User: The target is a PqiC family protein from an unclassified Salinisphaera: MNRCQMLMLALPLIAGCATSVPATHHYLLTGPEADSGVSEGAASLTLAGVSTAAYLQTQGIVIRTTETEVETARHHRWAEPLPEQLRRRIPAHLGRALPRIQIFTQHAPSAGPRLFVHFDRFNGHFDGAAIVGGTWHLESERGELLVRRHFTVRQPLTDDGYPALISALSAATADVVDDIAGSLAPVLADGT

The starting design is a 64-residue minibinder: MSPEEEIEERIEALKRVLAQLDNPFSKLKLQRIEAEAAEPGPDHEAILRELDELEARIIRSMNN

Where do they meet?

Advisor: The site combines the target's hydrophobic Ile63, Phe126, Leu157, Tyr162 and Leu165 with an acidic loop carrying Asp159 and Asp160. The binder approaches mainly with its second helix and the preceding loop. All structures and binding outcomes here are computed, with no experiment behind them. Each trial alters the parent, meaning the best binder so far.

User: What does S26H do?

Advisor: Binder Ser26, early in helix 2, hydrogen-bonds to target Asp160 through both backbone and side chain. The substitution is predicted to weaken binding. No reliable pose emerges, but a bulky ring probably cannot reproduce the small hydroxyl's bond.

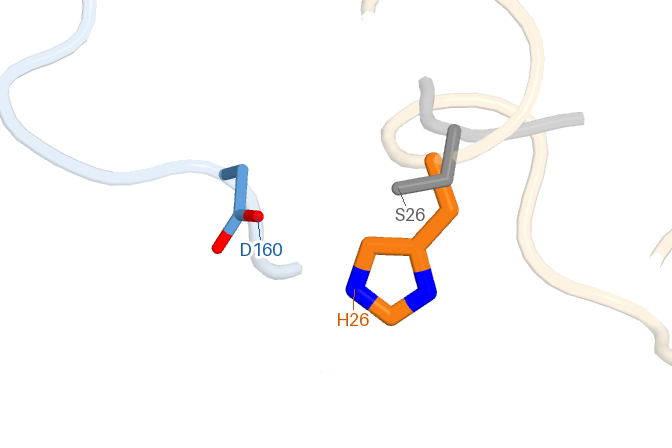
S26H beside target Asp160, with the old side chain gray, the new one orange and target residues blue. Throughout, dashed lines are the polar contacts of just the one model drawn; the text counts only contacts that most of the models share.

User: And L28H?

Advisor: Binder Leu28, on helix 2, rests against target Thr65 and Phe126. This variant is predicted to bind worse. Its placement is uncertain, though polar histidine may be a poor partner for that largely nonpolar surface.

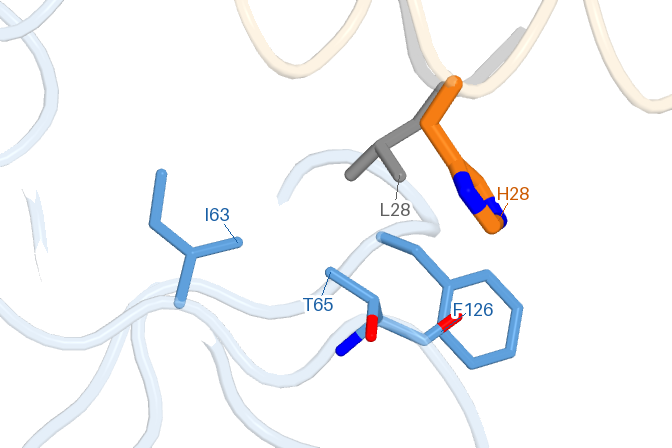
L28H with target Ile63, Thr65 and Phe126.

User: How about P24M?

Advisor: Binder Pro24 begins helix 2, nestled against target Ile63 and Tyr162. The predicted effect is negative. Methionine's contacts cannot be assigned, but its flexible chain may lose the fit of proline's compact, rigid ring.

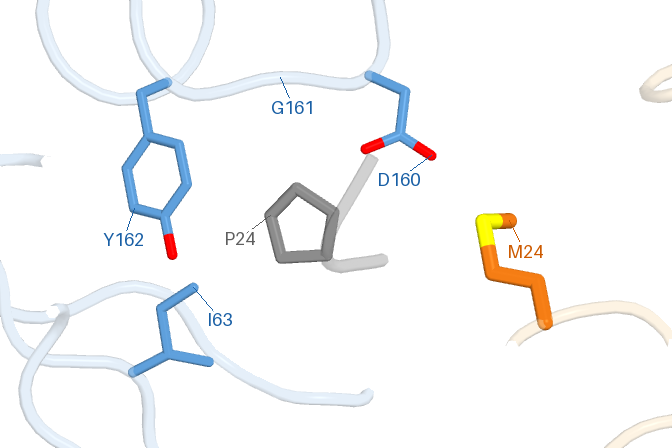
P24M laid onto the parent's pose, with target Ile63, Asp160, Gly161 and Tyr162.

User: What happens with R32W?

Advisor: Binder Arg32, farther along helix 2, lies against target Phe126. Tryptophan is predicted to weaken binding. There is no trustworthy pose to inspect; the large ring may simply fit less easily than a flexible arginine.

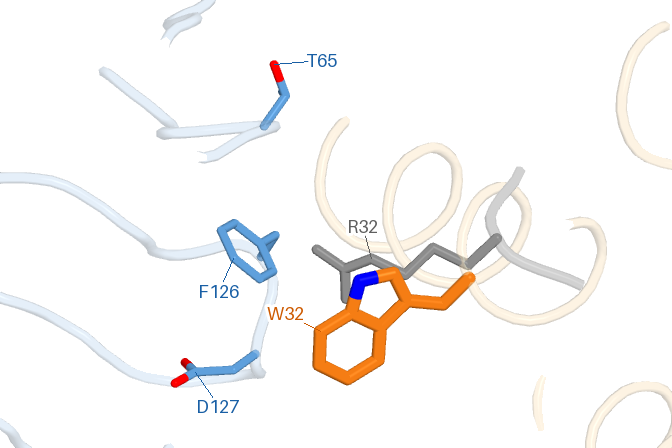
R32W near target Thr65, Phe126 and Asp127.

User: And D22G?

Advisor: Binder Asp22, in the loop before helix 2, touches target His76 and hydrogen-bonds to it. The glycine variant is predicted to bind worse. Its pose is unresolved, but deleting the side chain plausibly costs that bond and loosens the loop.

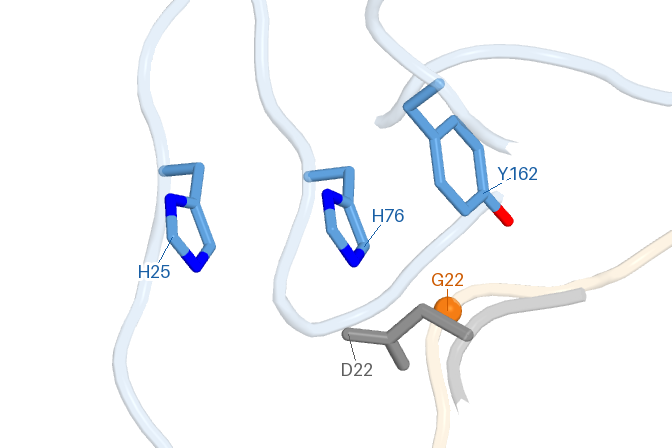
D22G with target His25, His76 and Tyr162.

User: What about S26K?

Advisor: This again replaces the serine that hydrogen-bonds to target Asp160. The predicted effect is negative, and no dependable pose results. Lysine could in principle pair with aspartate, so short hydrogen-bond geometry seems to matter more here than opposite charge.

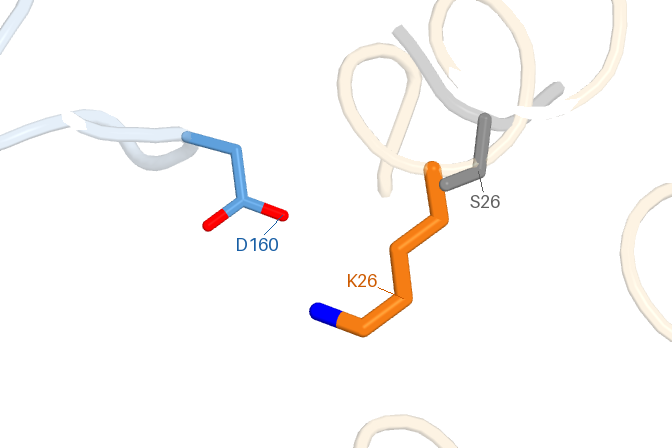
S26K beside target Asp160.

User: How does Q20I fare?

Advisor: Binder Gln20, on helix 1, has no persistent contact with the target. Isoleucine is predicted to weaken binding. The variant cannot be placed reliably, and the contacts do not explain the loss.

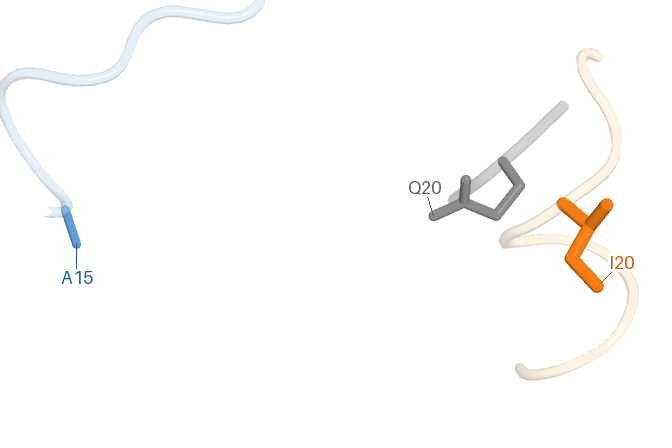
Q20I near target Ala15.

User: And F25L?

Advisor: Binder Phe25, on helix 2, sits among target Ile63, Gly124, Leu157, Asp160 and Leu165, and its backbone hydrogen-bonds to Asp160. With leucine, the design is predicted to bind worse, so the starting design remains the parent. The new arrangement is uncertain, but a smaller side chain probably underfills this pocket.

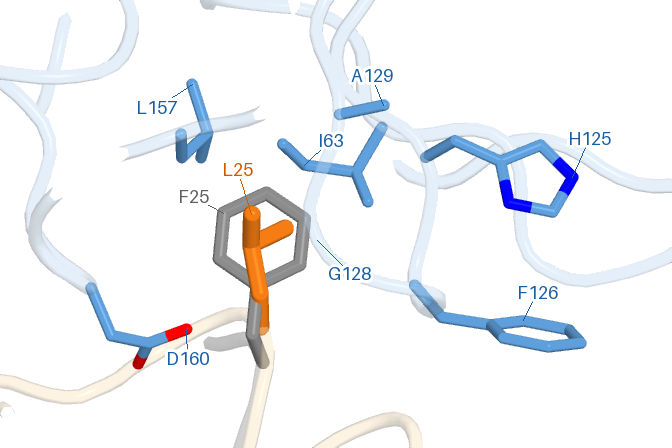
F25L among target Ile63, His125, Phe126, Gly128, Ala129, Leu157 and Asp160.

User: What does N23F do?

Advisor: Binder Asn23, in the loop before helix 2, leans on target Asp160. The substitution is predicted to strengthen binding greatly, and this variant becomes the parent. Phenylalanine touches the same aspartate, while contacts appear elsewhere: binder Ser61 meets target Asp160 and hydrogen-bonds to its backbone, and binder Asn64 settles against target Asp159. The ring may help seat the binder so that its C-terminal end engages the acidic loop.

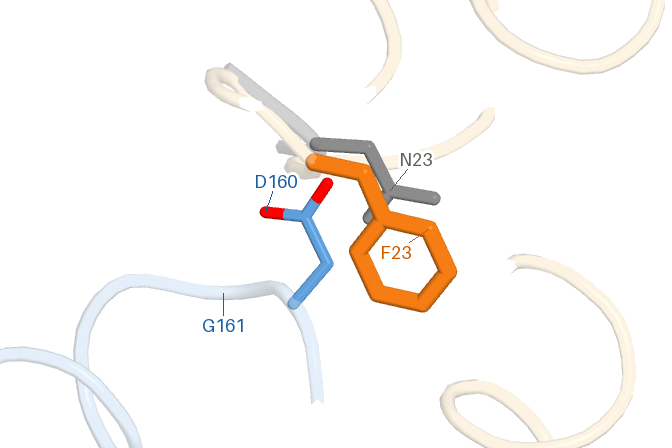
N23F beside target Asp160 and Gly161.

User: How about R32Y?

Advisor: Binder Arg32 still lies against target Phe126. The predicted effect is negative. Tyrosine keeps that contact, but binder Phe25 loses touch with target His125, and binder Asn64 no longer rests against target Asp159. Accommodating the ring may shift the binder at the expense of other contacts.

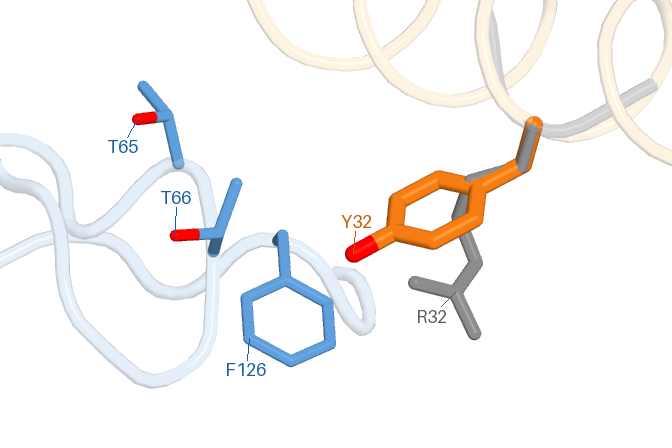
R32Y with target Thr65, Thr66 and Phe126, the parent laid onto the new pose.

User: And R57L?

Advisor: In the parent, Arg57 on helix 3 hydrogen-bonds to the backbone of target Leu157. The variant is predicted to bind better and becomes the parent. Binder Leu57 lies against target Asp159, which also gains a salt bridge from binder Arg60. The shorter side chain may let the helix settle where that charge pair can form, outweighing the lost bond.

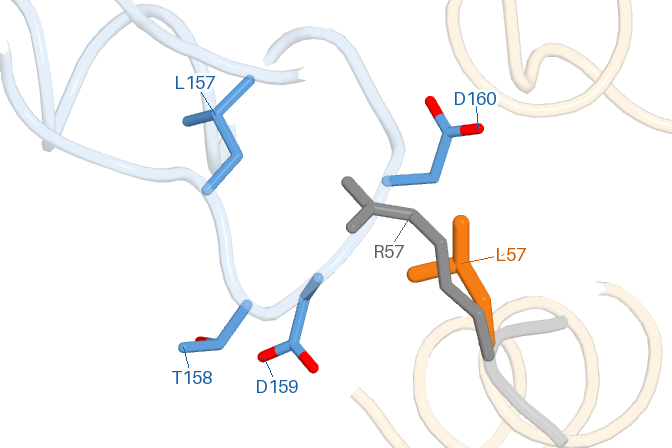
R57L with target Leu157, Thr158, Asp159 and Asp160.

User: What happens with A13L?

Advisor: Binder Ala13, on helix 1, makes no lasting target contact. Predicted binding is essentially unchanged, so the parent stays. Leucine reaches target Cys4 and Met8, and binder Glu55 forms a salt bridge with target Arg3. These contacts with the target's N-terminal segment, outside the main site, apparently add little.

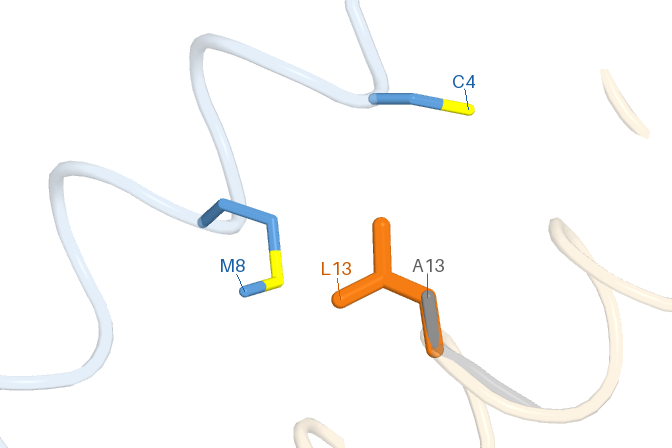
A13L with target Cys4 and Met8, the parent laid onto the new pose.

User: What about L28E?

Advisor: Binder Leu28 still contacts target Thr65 and Phe126. Glutamate is predicted to weaken binding severely. It stays against Thr65 but loses Phe126 and sits near target Glu71. Charge repulsion and lost hydrophobic contact are the likely costs, even though binder Arg32 regains a contact with Phe126 that the current parent lacks.

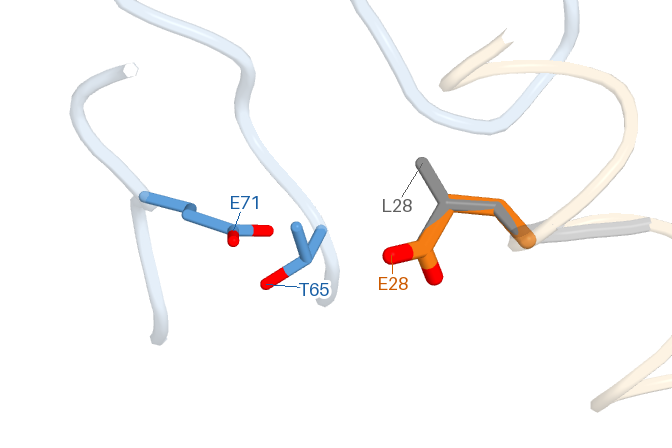
L28E with target Thr65 and Glu71, the parent laid onto the new pose.

User: And F23N?

Advisor: This restores the original asparagine where binder Phe23 touches target Asp160. The variant is predicted to bind far worse. Asparagine still meets Asp160, and binder Arg32 touches target Phe126 again, but helix 3 loses the Leu57 contact and Arg60 salt bridge to target Asp159, along with Ser61's hydrogen bond to Asp160. That supports the inference that Phe23 helps position helix 3.

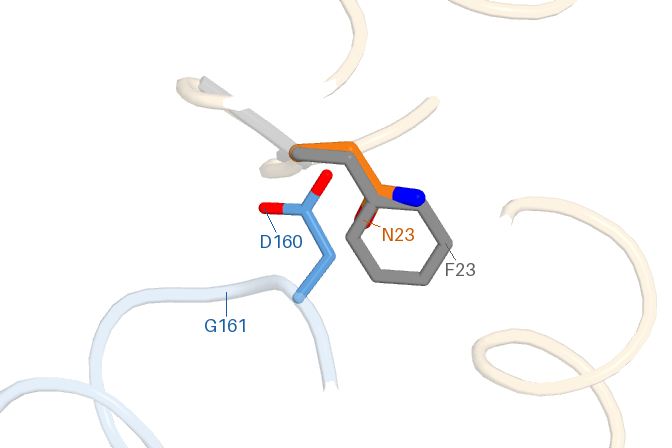
F23N beside target Asp160 and Gly161.

User: How does L28I fare?

Advisor: The leucine against target Thr65 and Phe126 becomes its isomer. The predicted effect is neutral, and the parent keeps leucine. Isoleucine holds both contacts, with binder Arg32 also reaching Phe126, which suggests that either hydrophobic shape serves.

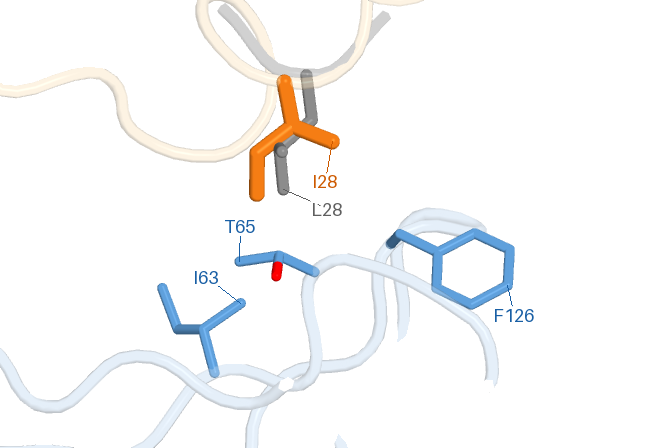
L28I with target Ile63, Thr65 and Phe126.

User: What does Q31R do?

Advisor: Binder Gln31, on helix 2, has no consistent partner on the target. The variant is predicted to bind about as well as the parent and is not carried forward. Arginine forms a salt bridge with target Glu71, but the costs of shedding water and ordering a long side chain may cancel the gain.

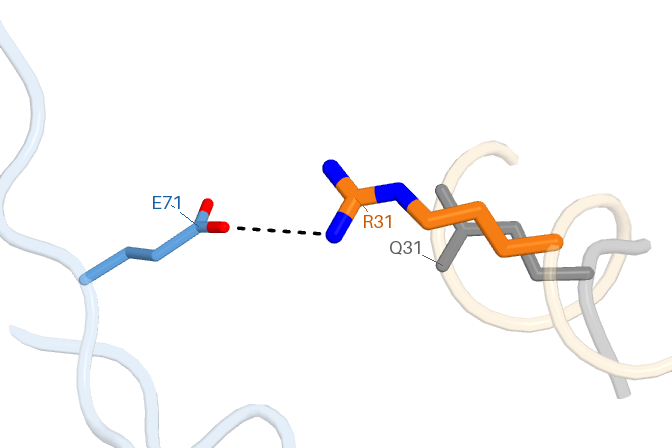
Q31R beside target Glu71.

User: And R49K?

Advisor: Binder Arg49, on helix 3, does not regularly touch the target. Predicted binding stays about level, and the parent is retained. Lysine finds no partner either, so this charge-preserving substitution probably leaves the interface undisturbed.

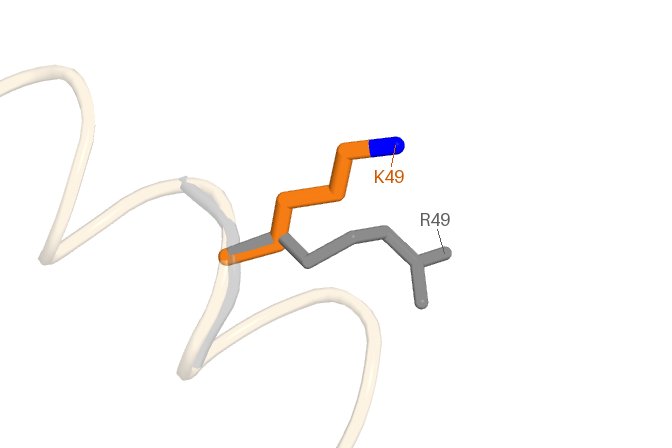
R49K, with no target residue close enough to be drawn.

User: What about L28R?

Advisor: Arginine replaces the leucine lying against target Thr65 and Phe126. The predicted effect is strongly negative. It touches Thr65 and hydrogen-bonds to its backbone, but loses Phe126. Since histidine, glutamate and arginine all fare worse here while isoleucine is tolerated, hydrophobic contact with Phe126 appears to be what counts.

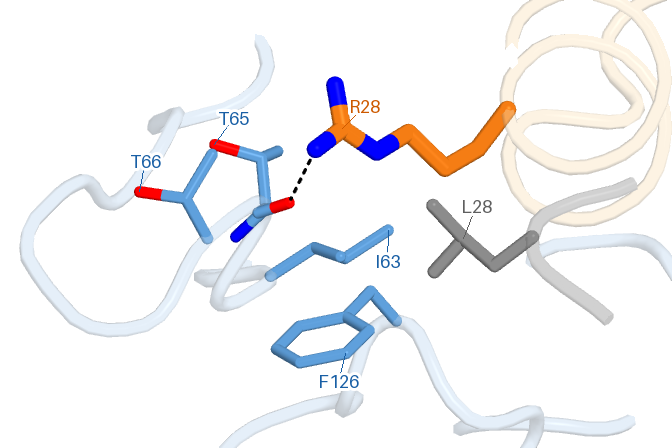
L28R with target Ile63, Thr65, Thr66 and Phe126.

User: Which design is best overall?

Advisor: The one carrying N23F+R57L, which is predicted to bind far better than the start and has a confidently modelled interface: MSPEEEIEERIEALKRVLAQLDFPFSKLKLQRIEAEAAEPGPDHEAILRELDELEALIIRSMNN

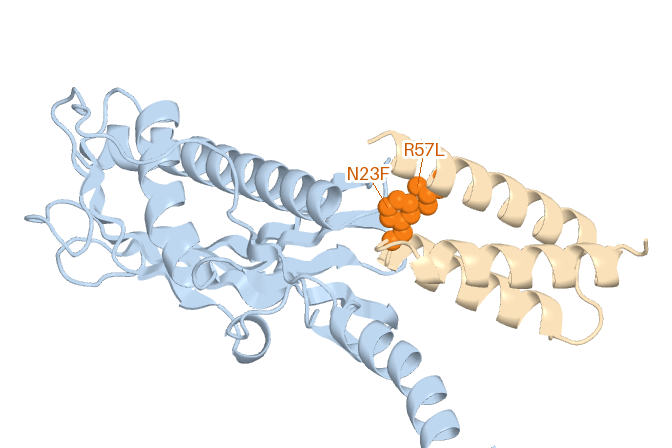
The final complex, with the target pale blue, the binder pale orange and the N23F+R57L side chains as orange spheres.

User: What does this target want from a binder?

Advisor: The predictions favor a hydrophobic anchor early in the binder's helix 2: rigid Pro24 against target Ile63 and Tyr162, aromatic Phe25 in the pocket beside target Leu157 and Leu165, and leucine or isoleucine at 28 against target Thr65 and Phe126. Short polar side chains accompany it, with binder Asp22 bonding to target His76 and binder Ser26 to target Asp160.

They also favor engaging the acidic loop with helix 3. Binder Phe23 appears to enable this, Leu57 and positively charged Arg60 meet target Asp159, and binder Ser61 and the terminal Asn64 add hydrogen bonds. The roles of binder positions 60, 61 and 64 rest on modelled contacts alone.

On the binder, the predictions argue against polar or charged residues at 28, large ones at 26, aromatics at 32 and isoleucine at 20, and against giving up Asp22, Phe23, Pro24 or Phe25. Extra peripheral contacts from positions 13 and 31 bring no clear predicted benefit.